Nanobody variants against a DnaD domain-containing protein

The surface this nanobody covers is a patch of helix and adjoining loops on a DnaD domain-containing protein from Bacillaceae, where hydrophobic side chains lie among arginines. All structures and binding effects described here are computational predictions, not experimental measurements.

Target sequence: MVEAKKELSLIEYCKYATPTEVLKAATNGNVRGLDMLALRMVMARNKLPVEVVNVMIVYFFKTFANTVYDRNDLLKIYDHWLKHNVQTFVQAKQMTATDIHTILKKTDPA

Starting nanobody: ELQLVESGGGLVQAGGSLTVSCAASGSISSFGLMGWSRQAPGKERELVAEILDDGSPNYADTVKGRFTISRDNAKNTLYLQMNSLKPEDTAMYYCAAVSPSSGRRREFDYWGQGTQVTVSG

Structure prediction before any mutation:
């Protein structure tokens, strides 16, 4: 319950915050070096709007903050949303209804 | 193909200090992230410290204020200075690095074989 309410608050924050601010919030201030490298990788793609990337950060790090993860999994989510033409905040929010592990079990190279 | 070899481990009394080193077989200047992890018997490996290519460090809460990570690109060496050591710091310490060309692989791409640090009481 508390975690679900915090996630909803963070999703609304995505409308206006920078990706780095969202990452810091989604990790409760505990940003790891691999998190920054992963974010640099997705920002370099420059194919999705910033508010969509912000929602993606919240979606990913609600599961993976403070865990061991494959840094490429954030890129897999990015490419999945790009393939599904996720271009708006509302579309990104709808994508978060899917369990992230459903997407990450696929071995789709692009 | 980067190879990482740790050294400088040993036995030290609680409250003491020790520096462990990680020698790389090639240039480290282009690696975006390097770090130290440790594994105590019966425990999962945990991140101790990491340092980005811009020199920004990050530390586990259990070592903040006591440990300092640094990298010397001219010597292709990563360091971990450990001060105020506690018995809880006893572990095998592993050097690790992220490939400059990939970023699409697992956590750290390169790992050393480790150096043992034992803190007696």
């Amino acid at each position: 319950m508390v975690e679900a309410k915090k996630e909803l608050s963070l999703i609304e924050y995505c409308k206006y915050a920078t990706p780095t601010e969202v990452l810091k919030a989604a990790t409760n201030g505990n940003v790891r070096g691999l998190d920054m490298l992963a974010l640099r990788m997705v920002m370099a793609r420059n194919k999705l709007p910033v508010e969509v990337v912000n929602v993606m950060i919240v979606y990913f790090f609600k599961t993976f903050a403070n865990t061991v993860y494959d840094r490429n999994d954030l890129l897999k989510i990015y490419d999945h949303w790009l393939k599904h033409n996720v271009q708006t905040f509302v579309q990104a929010k709808q994508m978060t209804a899917t369990d992230i592990h459903t997407i990450l079990k696929k071995t789709d190279p692009a | 193909e980067l190879q990482l070899v740790e050294s400088g481990g040993g036995l030290v009394q609680a409250g003491g200090s020790l520096t462990v080193s990680c020698a790389a077989s090639g240039s480290i200047s282009s690696f975006g992230l390097m770090g130290w992890s440790r594994q105590a018997p019966g425990k999962e490996r945990e991140l101790v410290a990491e340092i980005l290519d811009d020199g920004s460090p990050n530390y586990a809460d259990t070592v903040k204020g006591r440990f300092t990570i640094s990298r010397d690109n001219a010597k292709n060496t990563l360091y971990l200075q450990m001060n105020s050591l506690k018995p809880e710091d006893t572990a095998m310490y592993y050097c690790a690095a992220v490939s400059p060309s990939s970023g699409r692989r697992r956590e750290f791409d390169y790992w050393g074989q480790g150096t043992q640090v034992t803190v007696s009481g």

Numbering is sequential along each chain and follows no antibody scheme. Replacements are always in the binder, and each design is built on and compared with the working design, the best so far.

Q: Would Asn58 to Asp with Asp109 to Tyr tighten or loosen the grip on the target?

A: Loosen it greatly, by prediction. Asn58 in CDR2 only brushes target Val31, Arg32 and Gly33, and Asp109 in CDR3 has no steady partner, yet the variant cannot be placed on the target with confidence. Such sparse contacts do not explain the loss. The starting sequence remains the working design.

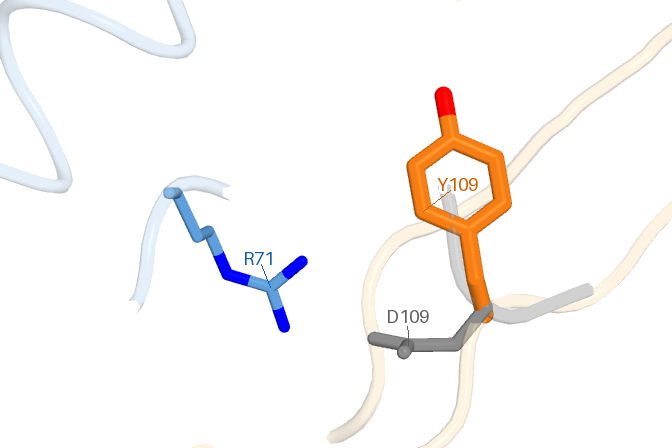
Asp109 to Tyr is laid onto the earlier pose with target Arg71, the old side chain in gray, the new in orange and the target in blue. Throughout, dashed lines are the polar contacts of just the one model drawn; the text follows the consensus of the predictions, so the two can differ.

Q: Would Leu33 to Phe with Asp109 to Glu be considered affinity-maturing?

A: No, predicted affinity erodes sharply, and the pair is dropped. Leu33 in CDR1 rests against target Gly33, Leu34 and Leu37, whereas the variant has no reliable binding pose. An aromatic ring may be too bulky here, although its effect cannot be separated from that of Glu109.

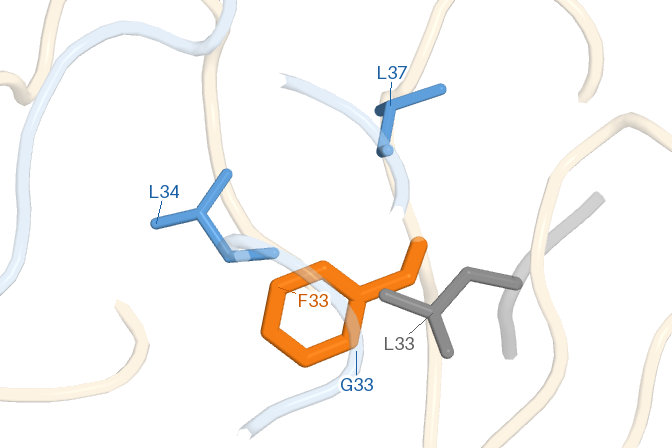
Leu33 to Phe is shown with target Gly33, Leu34 and Leu37.

Q: Should I prioritize Gly32 to Ala with Arg105 to Gly when choosing binders to make?

A: Yes, predicted binding rises, and this becomes the working design. In CDR1, Ala32 sets a methyl group against target Leu37, which glycine hardly reaches. In CDR3, the backbone of position 105 keeps its hydrogen bonding to target Arg71 and adds a backbone-to-backbone link, perhaps helped by glycine's flexibility. Either replacement could supply the gain.

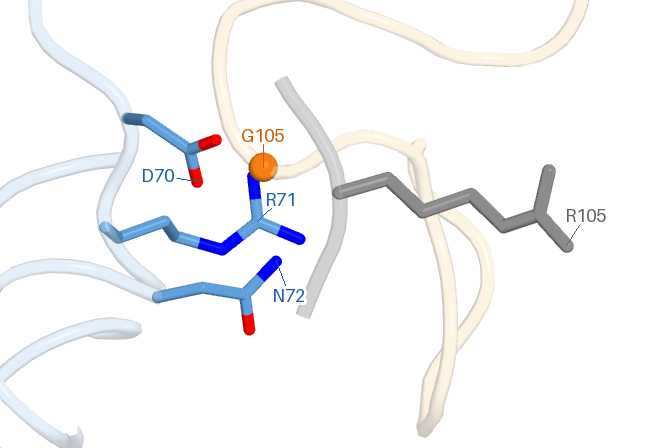
Arg105 to Gly is shown with target Asp70, Arg71 and Asn72.

Q: What is the verdict on Val98 to Lys with Gly105 to Arg?

A: Strongly detrimental to predicted binding, so neither is kept. Val98 in CDR3 sits against target Leu37, and Gly105 bonds to target Arg71. With both replaced, no dependable pose emerges. Burying a charge beside leucine is probably costly, and the return of Arg105 may add to the cost.

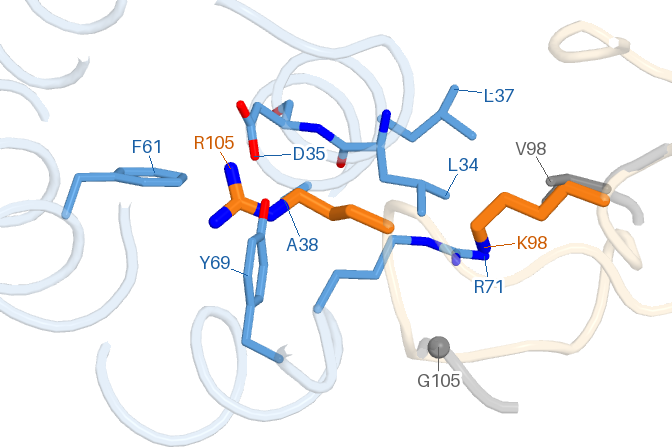
Val98 to Lys and Gly105 to Arg are laid onto the earlier pose, with target residues including Leu34, Leu37 and Arg71.

Q: For binding, is Glu107 to Asp an upgrade or a downgrade?

A: A predicted upgrade, and Asp107 joins the working design. This CDR3 side chain keeps its negative charge and becomes one carbon shorter. Both versions merely graze target Leu34 and Arg71, so the contacts leave the gain unexplained.

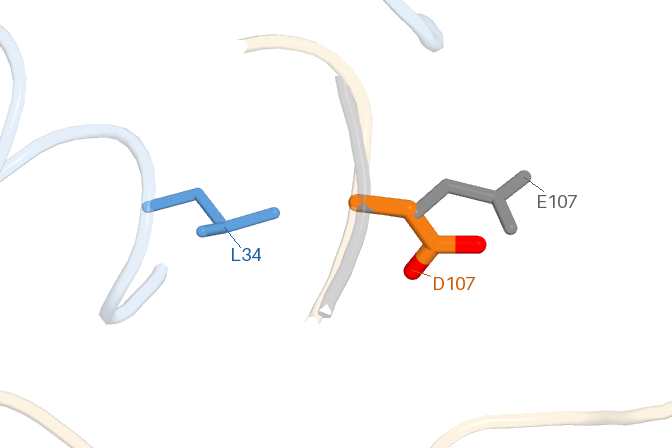
Glu107 to Asp is shown with target Leu34.

Q: Does the Leu33 to Tyr variant bind more tightly than the working design?

A: No, it is predicted to bind far less tightly, so Leu33 stays. Leucine's fit against target Gly33, Leu34 and Leu37 gives way to an uncertain pose. Because this replacement comes alone, it strengthens the inference that the site has little room for a ring.

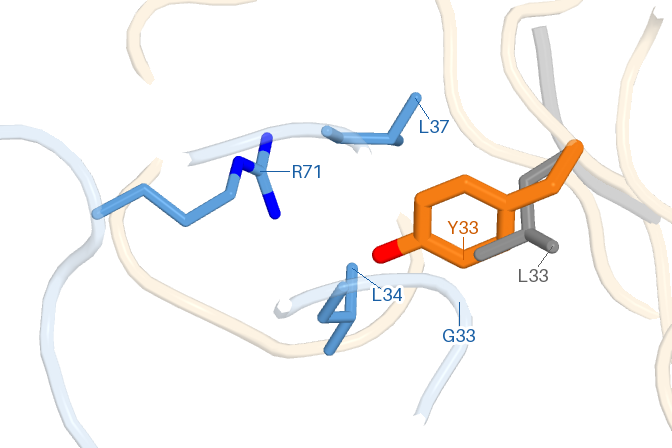
Leu33 to Tyr is laid onto the earlier pose with target Gly33, Leu34, Leu37 and Arg71.

Q: Would Leu52 to Phe tighten or loosen the grip?

A: Loosen it, according to the model, and it is set aside. Leu52 in CDR2 lies against target Met36 and Leu37. Phenylalanine keeps those contacts and adds target Gly33, while binder Phe108 gains target Leu34. However, binder Asp54 loses its salt bridge to target Arg40. The larger ring may shift CDR2 enough to cost more than the extra packing returns.

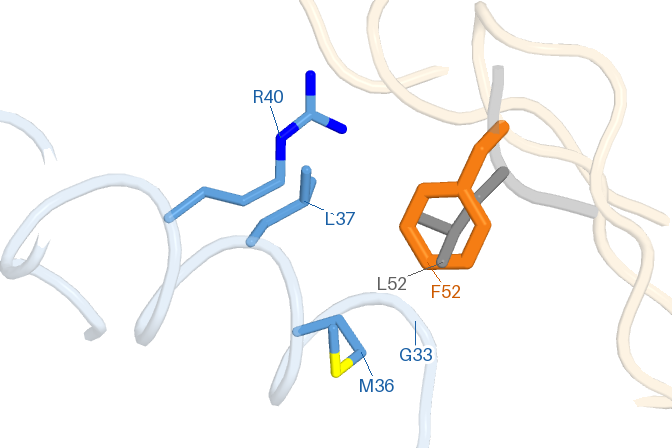
Leu52 to Phe is shown with target Gly33, Met36, Leu37 and Arg40.

Q: Would Leu52 to Gln with Asp54 to Ser mature affinity?

A: No, computed affinity falls steeply, and neither is carried forward. Polar Gln52 still meets target Met36 but loses Leu37. Neutral Ser54 gives up the salt bridge to target Arg40 and finds no steady partner. CDR2 thus loses hydrophobic packing and charge pairing together, and either could matter.

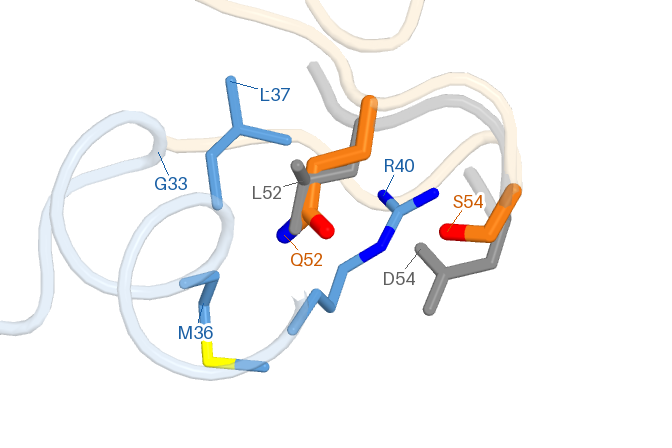
Leu52 to Gln and Asp54 to Ser are shown with target Gly33, Met36, Leu37 and Arg40.

Q: Should I prioritize Glu50 to Gln?

A: No, deprioritize it, as predicted binding falls far below that of the working design. Glu50 in CDR2 hydrogen-bonds to the backbone of target Gly33, while the glutamine variant yields no trustworthy pose. The side chains are similar in size, which points to charge. Target Gly33 begins a helix, where exposed backbone NH groups often favor a carboxylate.

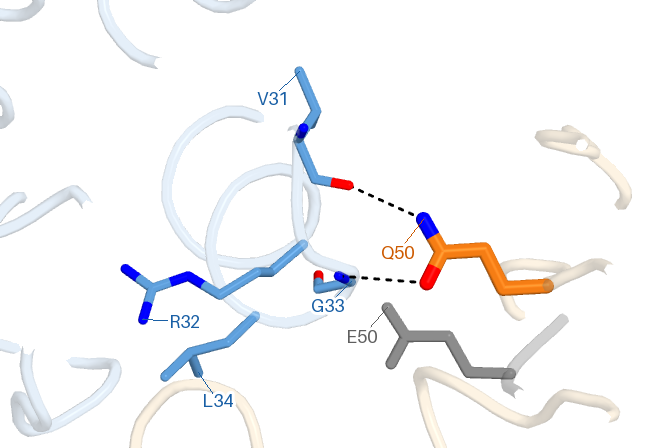
Glu50 to Gln is shown with target Val31, Arg32, Gly33 and Leu34.

Q: What is the verdict on Glu50 to Asp with Asn58 to Tyr?

A: Beneficial in the prediction, and both enter the working design. Asp50 keeps the charge and the bond to the backbone of target Gly33. Tyr58 lies against target Val31 and Arg32, which asparagine only skims.

Elsewhere, binder Leu47 in the framework gains target Arg32, binder Leu52 gains target Gly33, and binder Asp107 gains target Val68, although binder Arg104 loses its backbone bond to target Arg71. A shorter acid and a broader ring may let the surfaces sit closer, but neither can be credited alone.

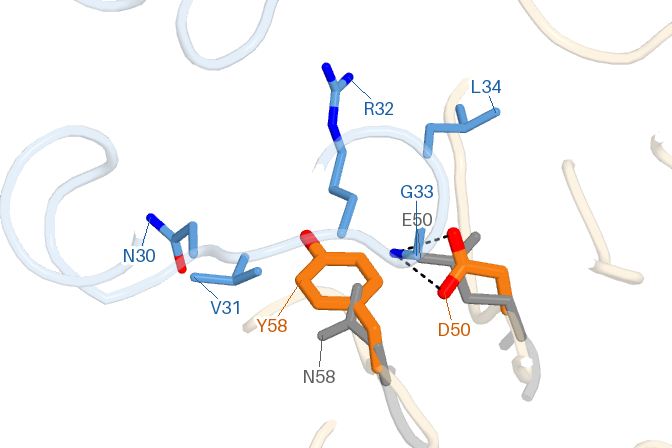
Glu50 to Asp and Asn58 to Tyr are shown with target Asn30 through Leu34.

Q: Is Leu52 to Phe with Gly105 to Arg an upgrade or a downgrade?

A: A large predicted downgrade, so the working design stands. Phe52 extends leucine's contacts to target Arg40, and Arg105 retains the backbone bonding to target Arg71. Yet binder Ala32 loses target Leu37, and binder Asp107 loses target Val68. The added bulk seems to disturb the fit elsewhere.

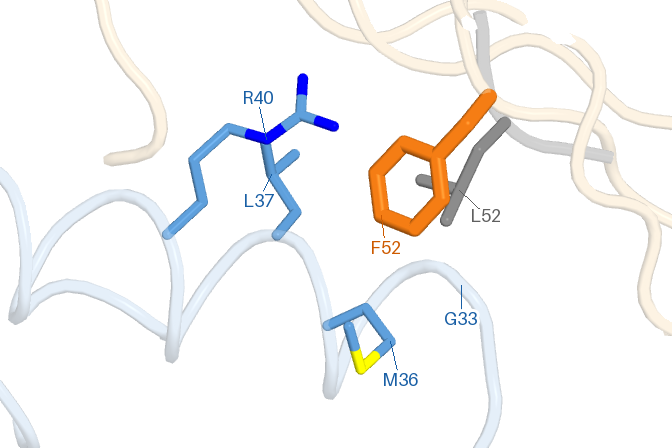
Leu52 to Phe is shown alongside target Gly33, Met36, Leu37 and Arg40.

Q: Does the design with Asp50 to Ser and Asp54 to Glu bind more tightly than the working design?

A: No, much less tightly in the model, and it is dropped. Ser50 loses the hydrogen bond to target Gly33, and Glu54, though still acidic, scarcely meets target Arg40. Binder Arg104 regains its bond to target Arg71, but binder Leu47, Leu52 and Asp107 lose target Arg32, Leu37 and Val68, respectively. Both the charge and the reach of these acids may matter.

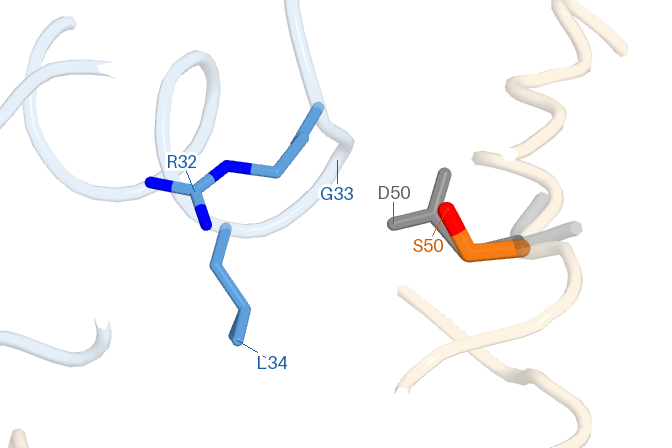
Asp50 to Ser is shown with target Arg32, Gly33 and Leu34.

Q: Would Leu33 to Val with Asp50 to Glu tighten or loosen the grip?

A: It is expected to loosen it considerably, so neither stays. The smaller Val33 keeps target Leu34 and Leu37 but loses Gly33. Glu50 retains its hydrogen bond and adds packing and a salt bridge with target Arg32, while binder Tyr58 spreads onto target Gly33 and Met36. Against that, binder Leu52 loses target Met36 and Leu37, and binder Val98 trades target Leu37 for Leu34. The new contacts apparently cannot repay the disrupted packing around target Leu37.

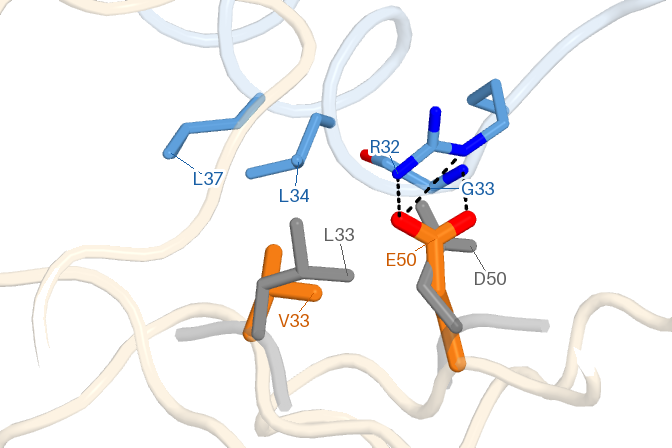
Leu33 to Val and Asp50 to Glu are shown with target Arg32, Gly33, Leu34 and Leu37.

Q: Would Leu33 to Gly with Asp53 to Glu count as affinity-maturing?

A: No, modelled affinity erodes severely, and the pair is discarded. Glycine removes the side chain covering target Gly33, Leu34 and Leu37, and glutamate lengthens a CDR2 acid that pairs with target Arg40. No convincing pose remains. A gap in the hydrophobic packing is a plausible cause, though Glu53 may contribute.

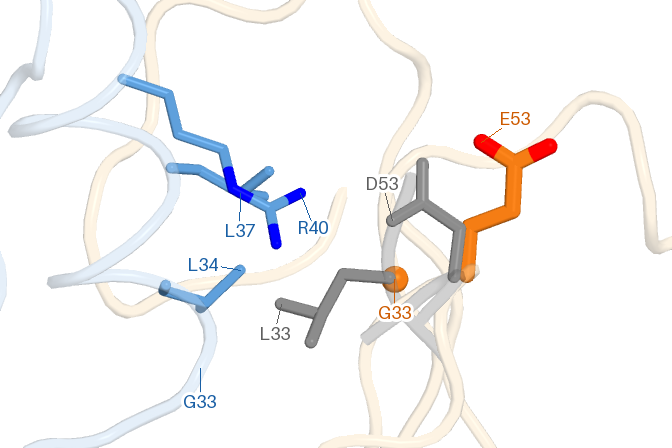
Leu33 to Gly and Asp53 to Glu are shown with target Gly33, Leu34, Leu37 and Arg40.

Q: Should I prioritize Asp50 to Lys with Asp53 to Arg?

A: No, pass it over, because predicted binding falls sharply. The acids that engage the backbone of target Gly33 and the side chain of target Arg40 both become positive, and the binder's placement turns uncertain. Repulsion from this arginine-rich surface is a likely reason.

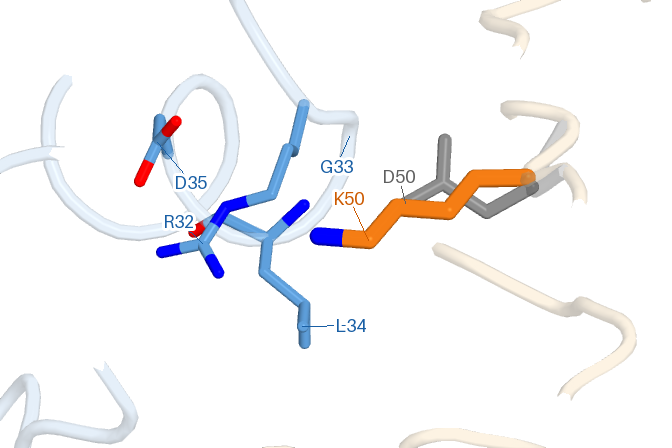
Asp50 to Lys is laid onto the earlier pose with target Arg32, Gly33, Leu34 and Asp35.

Q: What is the verdict on Gly105 to Arg with Asp107 to Glu?

A: Highly detrimental by prediction, and neither is kept. Arg105 holds the backbone-to-backbone link with target Arg71 and leans on target Arg71 and Asn72, but loses the further hydrogen bonding that glycine makes. Glu107 keeps its backbone bond to target Arg71 and loses target Val68. Restoring these starting residues supports the inference that this stretch of CDR3 fits better with smaller ones.

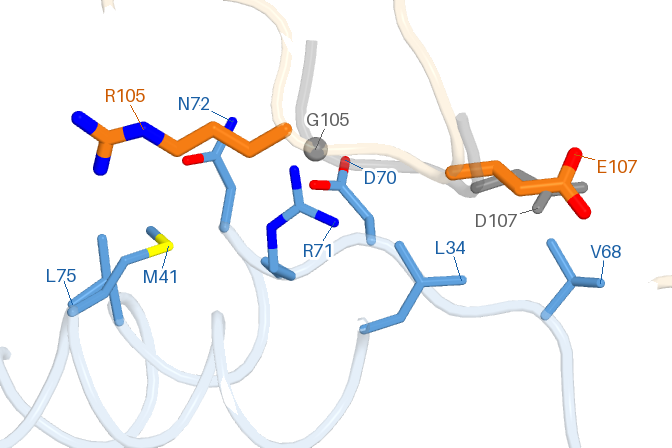
Gly105 to Arg and Asp107 to Glu are shown with target residues including Val68, Asp70, Arg71 and Asn72.

The best design overall carries Gly32 to Ala, Glu50 to Asp, Asn58 to Tyr, Arg105 to Gly and Glu107 to Asp. It is predicted to bind far better than the start, and its interface is modelled with confidence.

Final nanobody: ELQLVESGGGLVQAGGSLTVSCAASGSISSFALMGWSRQAPGKERELVADILDDGSPYYADTVKGRFTISRDNAKNTLYLQMNSLKPEDTAMYYCAAVSPSSGRGRDFDYWGQGTQVTVSG

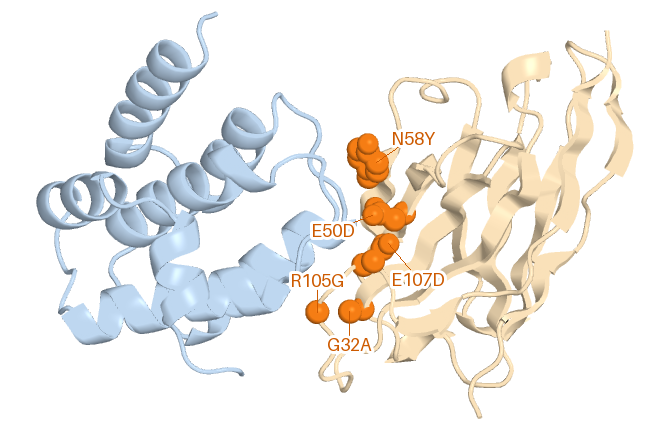
The final complex shows the target in pale blue, the binder in pale orange and the side chains that differ from the start as orange spheres.

The predictions favor a binder that surrounds target Leu37 with compact aliphatic side chains: Ala32, Leu33, Leu52 and Val98. Beside this cluster they favor short acids, with Asp50 at the backbone of target Gly33, and Asp53 and Asp54 paired with target Arg40. Binder Tyr58 and Leu47 cover the loop around target Arg32. In CDR3, Gly105 and Asp107 are preferred within a stretch that bonds, largely through its backbone, to target Arg71 and Asn72, while binder Arg106 meets target Val68 and Asp70, and binder Phe108 meets target Leu34. Of the retained replacements, only Asp107 is tested alone.

The predictions argue against aromatic rings at binder positions 33 and 52 and against losing the negative charge at 50. Less directly, from paired replacements, they also discourage shrinking Leu33, making Leu52 polar, lengthening the CDR2 acids, and placing positive side chains at 50, 53, 98 or 105.